Scientist: The target is a nuclear transport factor 2 family protein from Actinomycetota, and the binder is a nanobody.

Target sequence: MAEPEIERLLARYCQRCDDGDWEAFAELFAVDARFVVMGRTSEGRAAIRAFLEGSMPPERRGKHLIAQSDVEVDASGDTAFAVTDFTFVAKVDGGYAITSAGRYHDDLRRDAGGEWRFARREIRFL

Starting nanobody: EVQLVESGGGVVQPGGSLRLSCVASRITGSFLFMAWYRQTPGNQRDWLATIFMTGVSLYADSVKGRFTVSRDNAKNTVYLQMNSLRPEDTALYYCRDDFFDYWGQGTLVTVSS

The two are predicted to dock like this:
Amino acid sequence: MAEPEIERLLARYCQRCDDGDWEAFAELFAVDARFVVMGRTSEGRAAIRAFLEGSMPPERRGKHLIAQSDVEVDASGDTAFAVTDFTFVAKVDGGYAITSAGRYHDDLRRDAGGEWRFARREIRFL
Amino acid sequence: EVQLVESGGGVVQPGGSLRLSCVASRITGSFLFMAWYRQTPGNQRDWLATIFMTGVSLYADSVKGRFTVSRDNAKNTVYLQMNSLRPEDTALYYCRDDFFDYWGQGTLVTVSS
């Protein structure tokens, strides 16, 4: 059953990014994955990690919160597409605030070992 | 690929005000995290303020209450309103896209009598 495993992948992205667990974060991506933000593409695990780690220094960490994903698994059972709304909540003066919001557009791929990974994630900010 | 151009610097007396502008070009979509920094000769750049895509802003303690950051998305512009200026505010002021790590060339502010 692909959908629960895909939901776990999507949740793990948020948690590993939020925690700065960059080694485990990079493993969520296929070795040839692409990460696309506003026309800029990072290719491969190392580039994707470097981009996200640079954008998420410890003083700006918070929580990625995702809504239920709209997931479509292909007839093969080995590829899928997911669309997920997100918000990012960070600590600010006097409390917590939403500092960004947007939508993830994901191409997902199941590897030979049965593990689901991002083949491509595109972030579209609100 | 993003170009950031600061303007609005100049010479002002202590207690005066200036409004700095930072115009971004070659972007698609909204600014994410825009920030202002300043630098005096021989020192590192100091963070002053950040404005997020949601309009939420943060300030360094040294400028809180005197400086205000704001944005006009229709003009791809971020502003720094600087009030109650002091001689120690004399510096080269930079805007930065903190998400993509792009810097402008800076605009000079001199506070002197």
């Amino acid at each position: 059953m692909a959908e629960p495993e895909i939901e776990r992948l999507l949740a793990r992205y948020c948690q590993r990014c939020d925690d700065g667990d960059w080694e485990a974060f990079a493993e969520l991506f296929a070795v040839d994955a692409r990460f696309v933000v506003m026309g800029r593409t990072s290719e491969g695990r190392a580039a994707i990690r470097a981009f996200l780690e640079g954008s998420m220094p410890p003083e700006r960490r918070g929580k990625h919160l995702i809504a239920q994903s709209d997931v479509e698994v292909d007839a093969s059972g080995d590829t899928a597409f997911a669309v997920t709304d997100f918000t990012f909540v960070a600590k600010v003066d006097g409390g917590y605030a939403i500092t960004s919001a947007g939508r993830y557009h994901d191409d997902l791929r199941r590897d030979a070992g049965g593990e689901w990974r991002f083949a491509r994630r595109e972030i579209r900010f609100l | 690929e993003v170009q950031l151009v600061e303007s609005g610097g100049g010479v002002v007396q202590p207690g005066g005000s200036l409004r700095l502008s930072c115009v971004a070009s070659r972007i698609t979509g909204s600014f994410l995290f825009m920030a202002w920094y300043r630098q005096t000769p021989g020192n590192q750049r100091d963070w002053l303020a950040t404005i997020f895509m949601t309009g939420v802003s943060l300030y360094a303690d040294s400028v809180k209450g005197r400086f205000t950051v704001s944005r006009d998305n229709a003009k791809n512009t971020v502003y720094l309103q600087m009030n109650s200026l002091r001689p120690e505010d004399t510096a080269l002021y930079y805007c930065r896209d903190d998400f993509f790590d792009y810097w402008g060339q800076g605009t000079l502010v001199t506070v002197s009598s």

Where do they meet?

Colleague: The target's site includes a hydrophobic patch (V37, M38, F51, F125), a strand from A97 to A101, and loops carrying R60, V92 and D93. Numbering is sequential along each chain, not by an antibody scheme. All structures and outcomes here are computed, not measured.

Scientist: The first round makes the nanobody mutations L32I, S57Y and L58R. What happens?

Colleague: Together they are predicted to boost binding, and this becomes the current lead. In CDR1, I32 touches target M38 and F125 as leucine did. In CDR2, position 57 gains a backbone hydrogen bond with target D93, and R58 reaches target K91 as well as V92. Binder F52 also picks up target V92, and binder Y59 bonds to D93. No single mutation can take the credit.

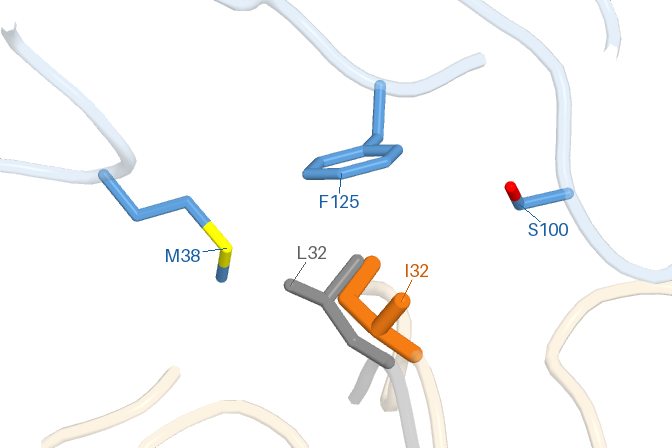
L32I beside target M38, S100 and F125, with the old side chain gray, the new one orange and target residues blue. These views use one predicted model apiece and draw its polar contacts as dashes; some don't hold up in repeat predictions, and the text doesn't count them.

Scientist: What about F52H in CDR2?

Colleague: Predicted binding is far weaker, so F52 stays. Phenylalanine rests against target V92 and T99, a surface that may suit the more polar histidine poorly. The variant cannot be placed reliably, so its contacts are unknown.

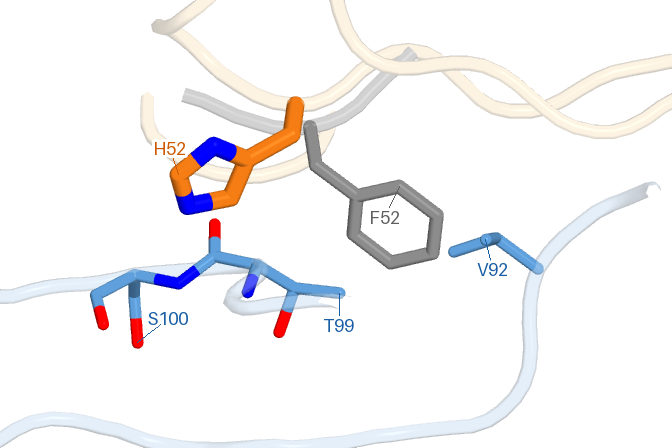
F52H laid onto the earlier pose, near target V92, T99 and S100.

Scientist: And Y59R, further along CDR2?

Colleague: It ranks higher and is carried forward. Arginine keeps tyrosine's backbone hydrogen bond to target D93 and adds a salt bridge, replacing the one from binder K64. Holding that aspartate through both backbone and charge probably helps. Nearby, binder Y57 settles against D93, and binder R58 bonds to the backbone of target E59.

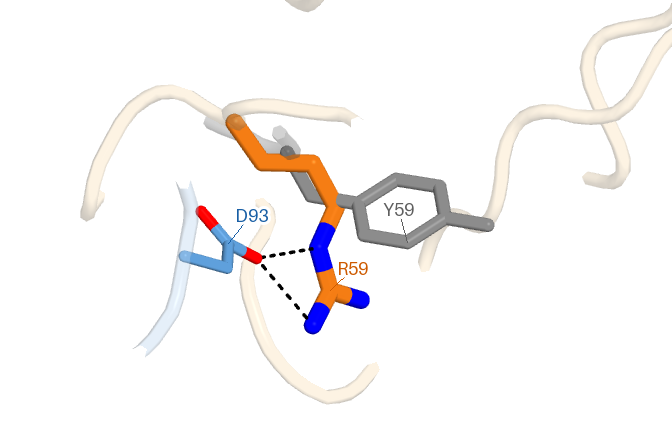
Y59R with target D93.

Scientist: How does Y102F in CDR3 fare?

Colleague: Predicted binding is essentially unchanged, and the current lead keeps tyrosine. Either ring only grazes target R40, so the hydroxyl seems to matter little.

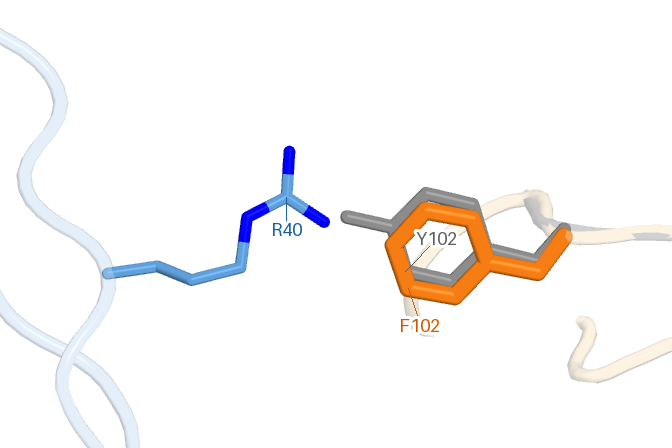
Y102F beside target R40.

Scientist: Next come M53Q, D98E and D101Q together.

Colleague: They are predicted to stabilize the complex, and all three are kept. In CDR2, M53 lay against target S100, F125 and L126. Glutamine's amide adds hydrogen bonds to the backbone of target A101 and L126, while the backbones of binder Q53 and T54 pair with target T99.

In CDR3, D98 hardly reached target R60, whereas the longer E98 forms a salt bridge with it. D101 had no steady partner, but Q101 bonds to the backbone of target F51 and touches G54. Each change could contribute.

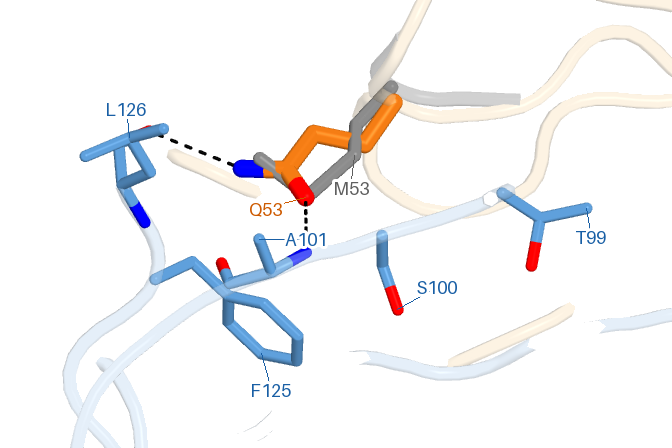
M53Q among target T99, S100, A101, F125 and L126.

Scientist: What does T54N do?

Colleague: It is predicted to diminish binding and is dropped. Asparagine keeps the hydrogen bond to target I98's backbone, but loses threonine's packing against I98 and T99 and its backbone pairing with T99. Binder Q53 also loses its hold on target T99, S100 and A101. Threonine's branched shape, well suited to strands, may keep this stretch aligned.

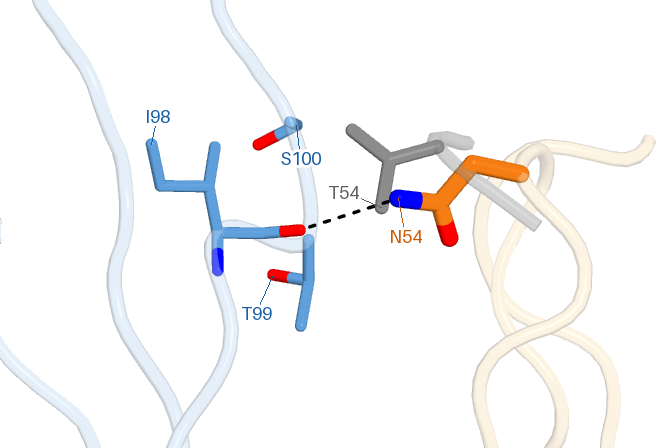
T54N alongside target I98, T99 and S100.

Scientist: And S30G with I32Y, both in CDR1?

Colleague: That variant ranks lower, so the current lead stands. Position 30 only brushes target M38 either way, and Y32 meets target M38 and F125 as isoleucine did. However, binder Q53 again loses contacts along the target strand. The bulkier tyrosine might displace it, though glycine's flexibility could also matter.

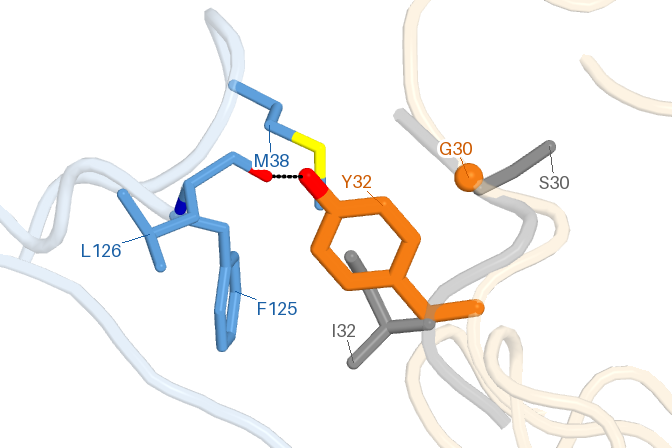
I32Y and S30G near target M38, F125 and L126.

Scientist: What comes of Q53Y, R58K and F100Y?

Colleague: This is expected to be a much weaker binder and is set aside. Y53 keeps none of glutamine's contacts, and binder T54 loses its bonds to target I98 and T99. K58 retains only target V92. In CDR3, Y100 trades packing against target V37 and F51 for hydrogen bonds to M38 and R40. Losing the strand is a plausible cause, but this round does not isolate it.

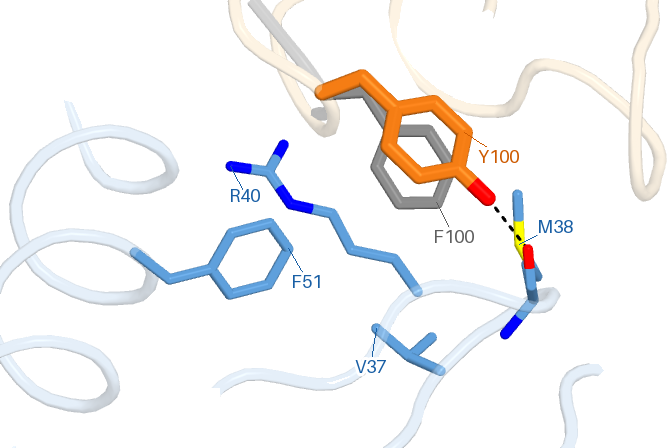
F100Y among target V37, M38, R40 and F51.

Scientist: Suppose F100Y comes with S30T instead?

Colleague: Predicted binding is weaker, and neither is kept. Like serine, T30 only skims target M38. Y100 bonds to the backbone of target V37 and M38 but no longer packs against V37. The new bonds may not repay the cost of burying a hydroxyl in this hydrophobic patch.

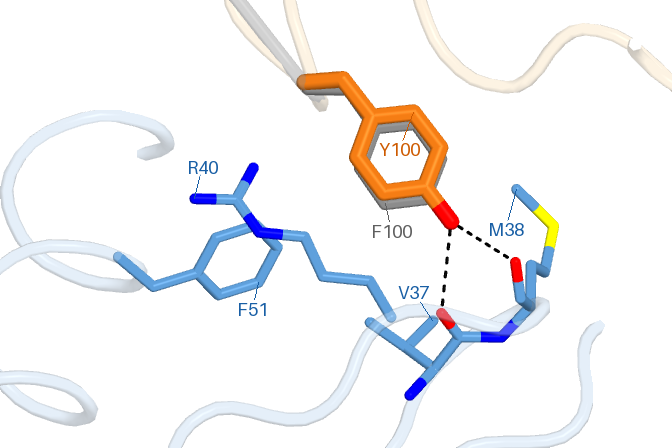
F100Y with target V37, M38, R40 and F51.

Scientist: How about Y57T, R59Y and F100L?

Colleague: They are predicted to destabilize the complex and are discarded. Positions 57 and 59 lose their bonds to target D93, although binder K64 regains its salt bridge there. L100 keeps target M38 and F51, loses V37, and bonds through its backbone to R40. The looser hold on D93 may be responsible, but leucine's share is unclear.

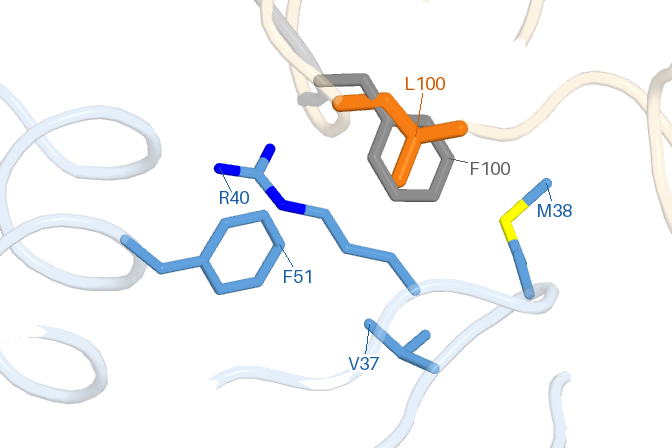
F100L near target V37, M38, R40 and F51.

Scientist: And R58K, F99W and F100Y?

Colleague: The combination ranks lower, leaving the current lead in place. K58 keeps target E59 and V92 and is no longer near the like-charged K91. W99 retains phenylalanine's partners, target V37, F51, S55 and F125, and adds I123. Y100 bonds to V37's backbone but now packs only against R40. Two enlarged neighbors may crowd each other on this patch.

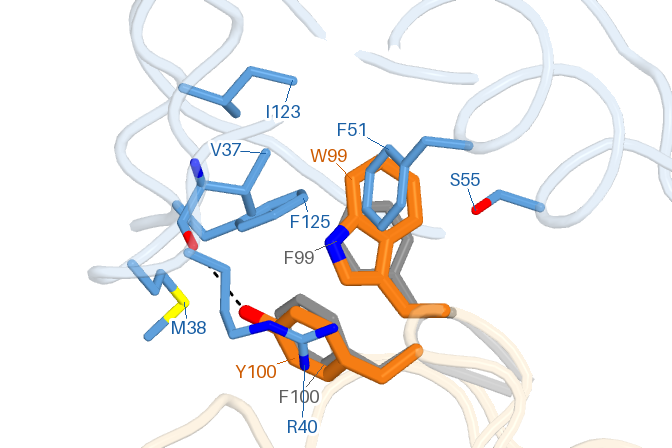
F99W and F100Y amid target V37, M38, R40, F51, S55, I123 and F125.

Scientist: What happens with F52L, T54N and R58N?

Colleague: Predicted binding is far weaker, and none is retained. The original residues engaged target E59, K91, V92, I98 and T99, but the variant has no dependable pose for comparison. T54N was already unfavorable alone, and the others may add to that.

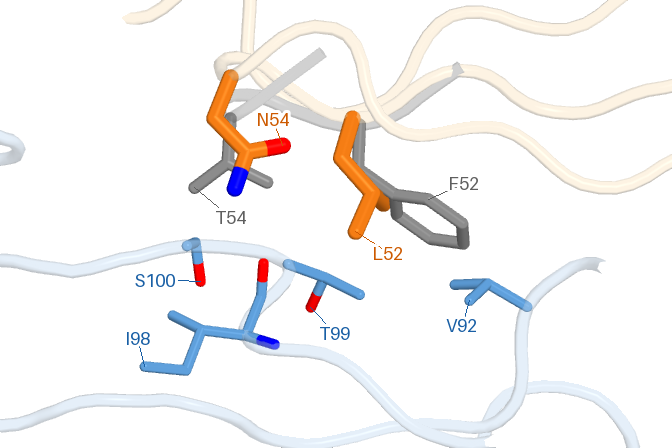
T54N and F52L laid onto the earlier pose, with target V92, I98, T99 and S100.

Scientist: What about I32T with F100I?

Colleague: The pair is predicted to diminish binding and is not adopted. T32 keeps target F125 but loses M38. I100 touches M38 and makes a backbone hydrogen bond to R40, but gives up target V37 and F51. Thinning the hydrophobic cover from both loops may be the cost.

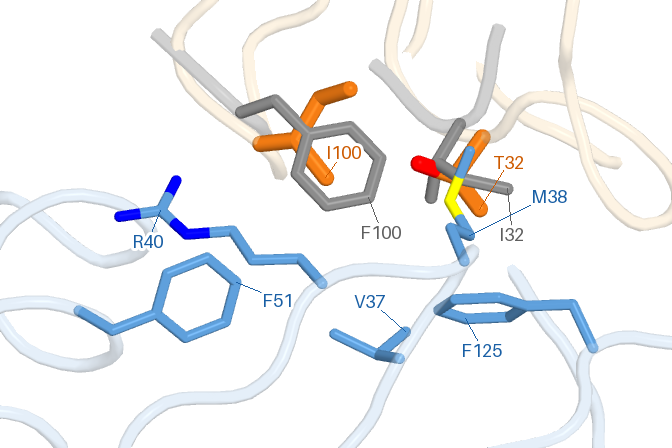
F100I and I32T beside target V37, M38, R40, F51 and F125.

Scientist: And F52E alone?

Colleague: It ranks far lower, so phenylalanine remains. Glutamate still touches target T99 but loses V92. Binder R58 also loses its bond to target E59 and sits near the like-charged R60. As with histidine, a polar side chain seems a poor substitute for the hydrophobic ring.

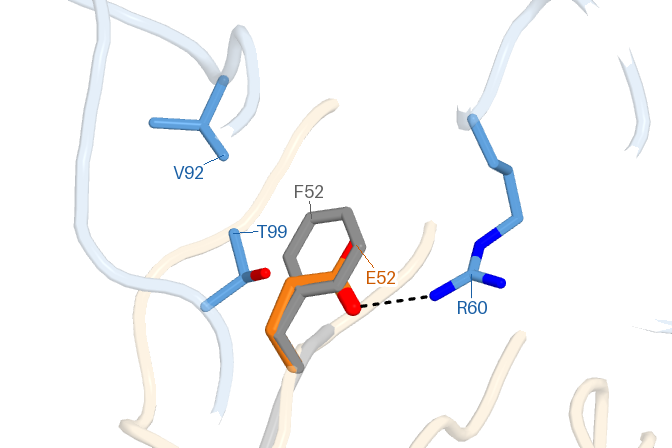
F52E near target R60, V92 and T99.

Scientist: How do F52L, Q53M and R59Y fare?

Colleague: A much weaker binder is expected, and the current lead is unchanged. The pose is too uncertain for contacts to explain this. The mutations remove the ring that met target V92, the amide that bonded to A101 and L126, and the charge that paired with D93, and any of those losses could matter.

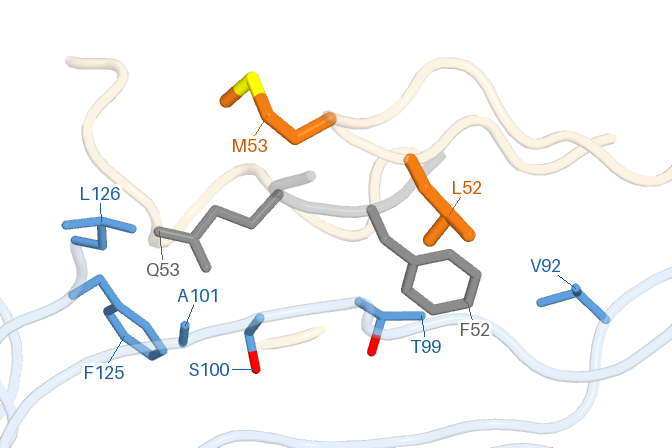
Q53M and F52L laid onto the earlier pose, with target V92, T99, S100, A101, F125 and L126.

Scientist: What does F33N with F100L give?

Colleague: Predicted binding is stronger, and both are carried forward. In CDR1, F33 only grazed target T99 and S100, and N33 has no steady partner. L100 keeps target M38 and gains a backbone hydrogen bond to R40 while losing V37 and F51. Binder I27 also comes against M38. These contacts do not clearly explain the gain, and neither mutation appears alone, but position 100 evidently need not be aromatic.

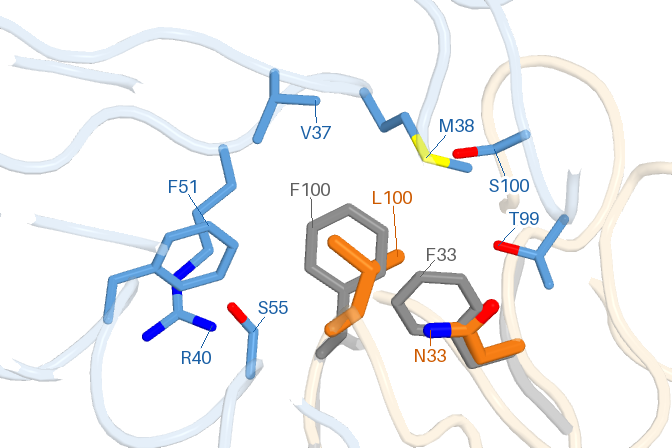
F100L and F33N with target V37, M38, R40, F51, S55, T99 and S100.

Scientist: Which design is best overall?

Colleague: That last one, carrying L32I, F33N, M53Q, S57Y, L58R, Y59R, D98E, F100L and D101Q. It ranks far higher than the start, and its interface is predicted with confidence.

Final nanobody: EVQLVESGGGVVQPGGSLRLSCVASRITGSFINMAWYRQTPGNQRDWLATIFQTGVYRRADSVKGRFTVSRDNAKNTVYLQMNSLRPEDTALYYCRDEFLQYWGQGTLVTVSS

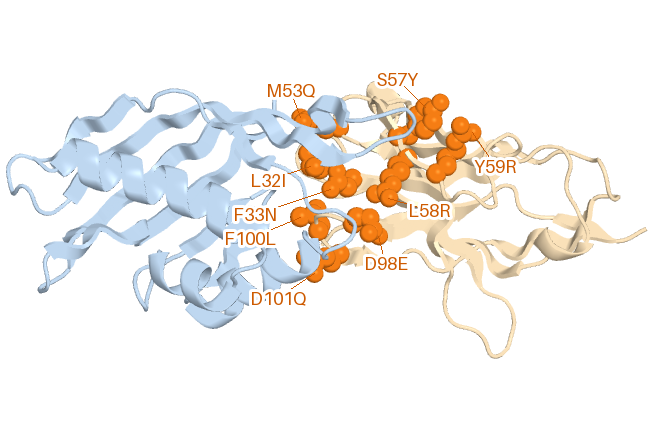
The final complex, with the target pale blue, the binder pale orange and side chains that differ from the start as orange spheres.

Scientist: So what does this target want from a binder?

Colleague: The predictions favor a CDR2 that follows the target strand, with phenylalanine at binder position 52 against target V92 and T99, then glutamine at 53 and threonine at 54 bonding to exposed backbone. They favor complementary charges, with binder R59 at target D93 and probably binder E98 at target R60. Nonpolar binder residues I32, F99 and L100 cover the hydrophobic patch.

Support is clearest for binder F52, T54 and R59, where single mutations isolate the effect. The predictions argue against polar or charged residues at 52 and asparagine at 54. Tyrosine at 32, 53 or 100 also looks best avoided, though that evidence comes only from combined mutations.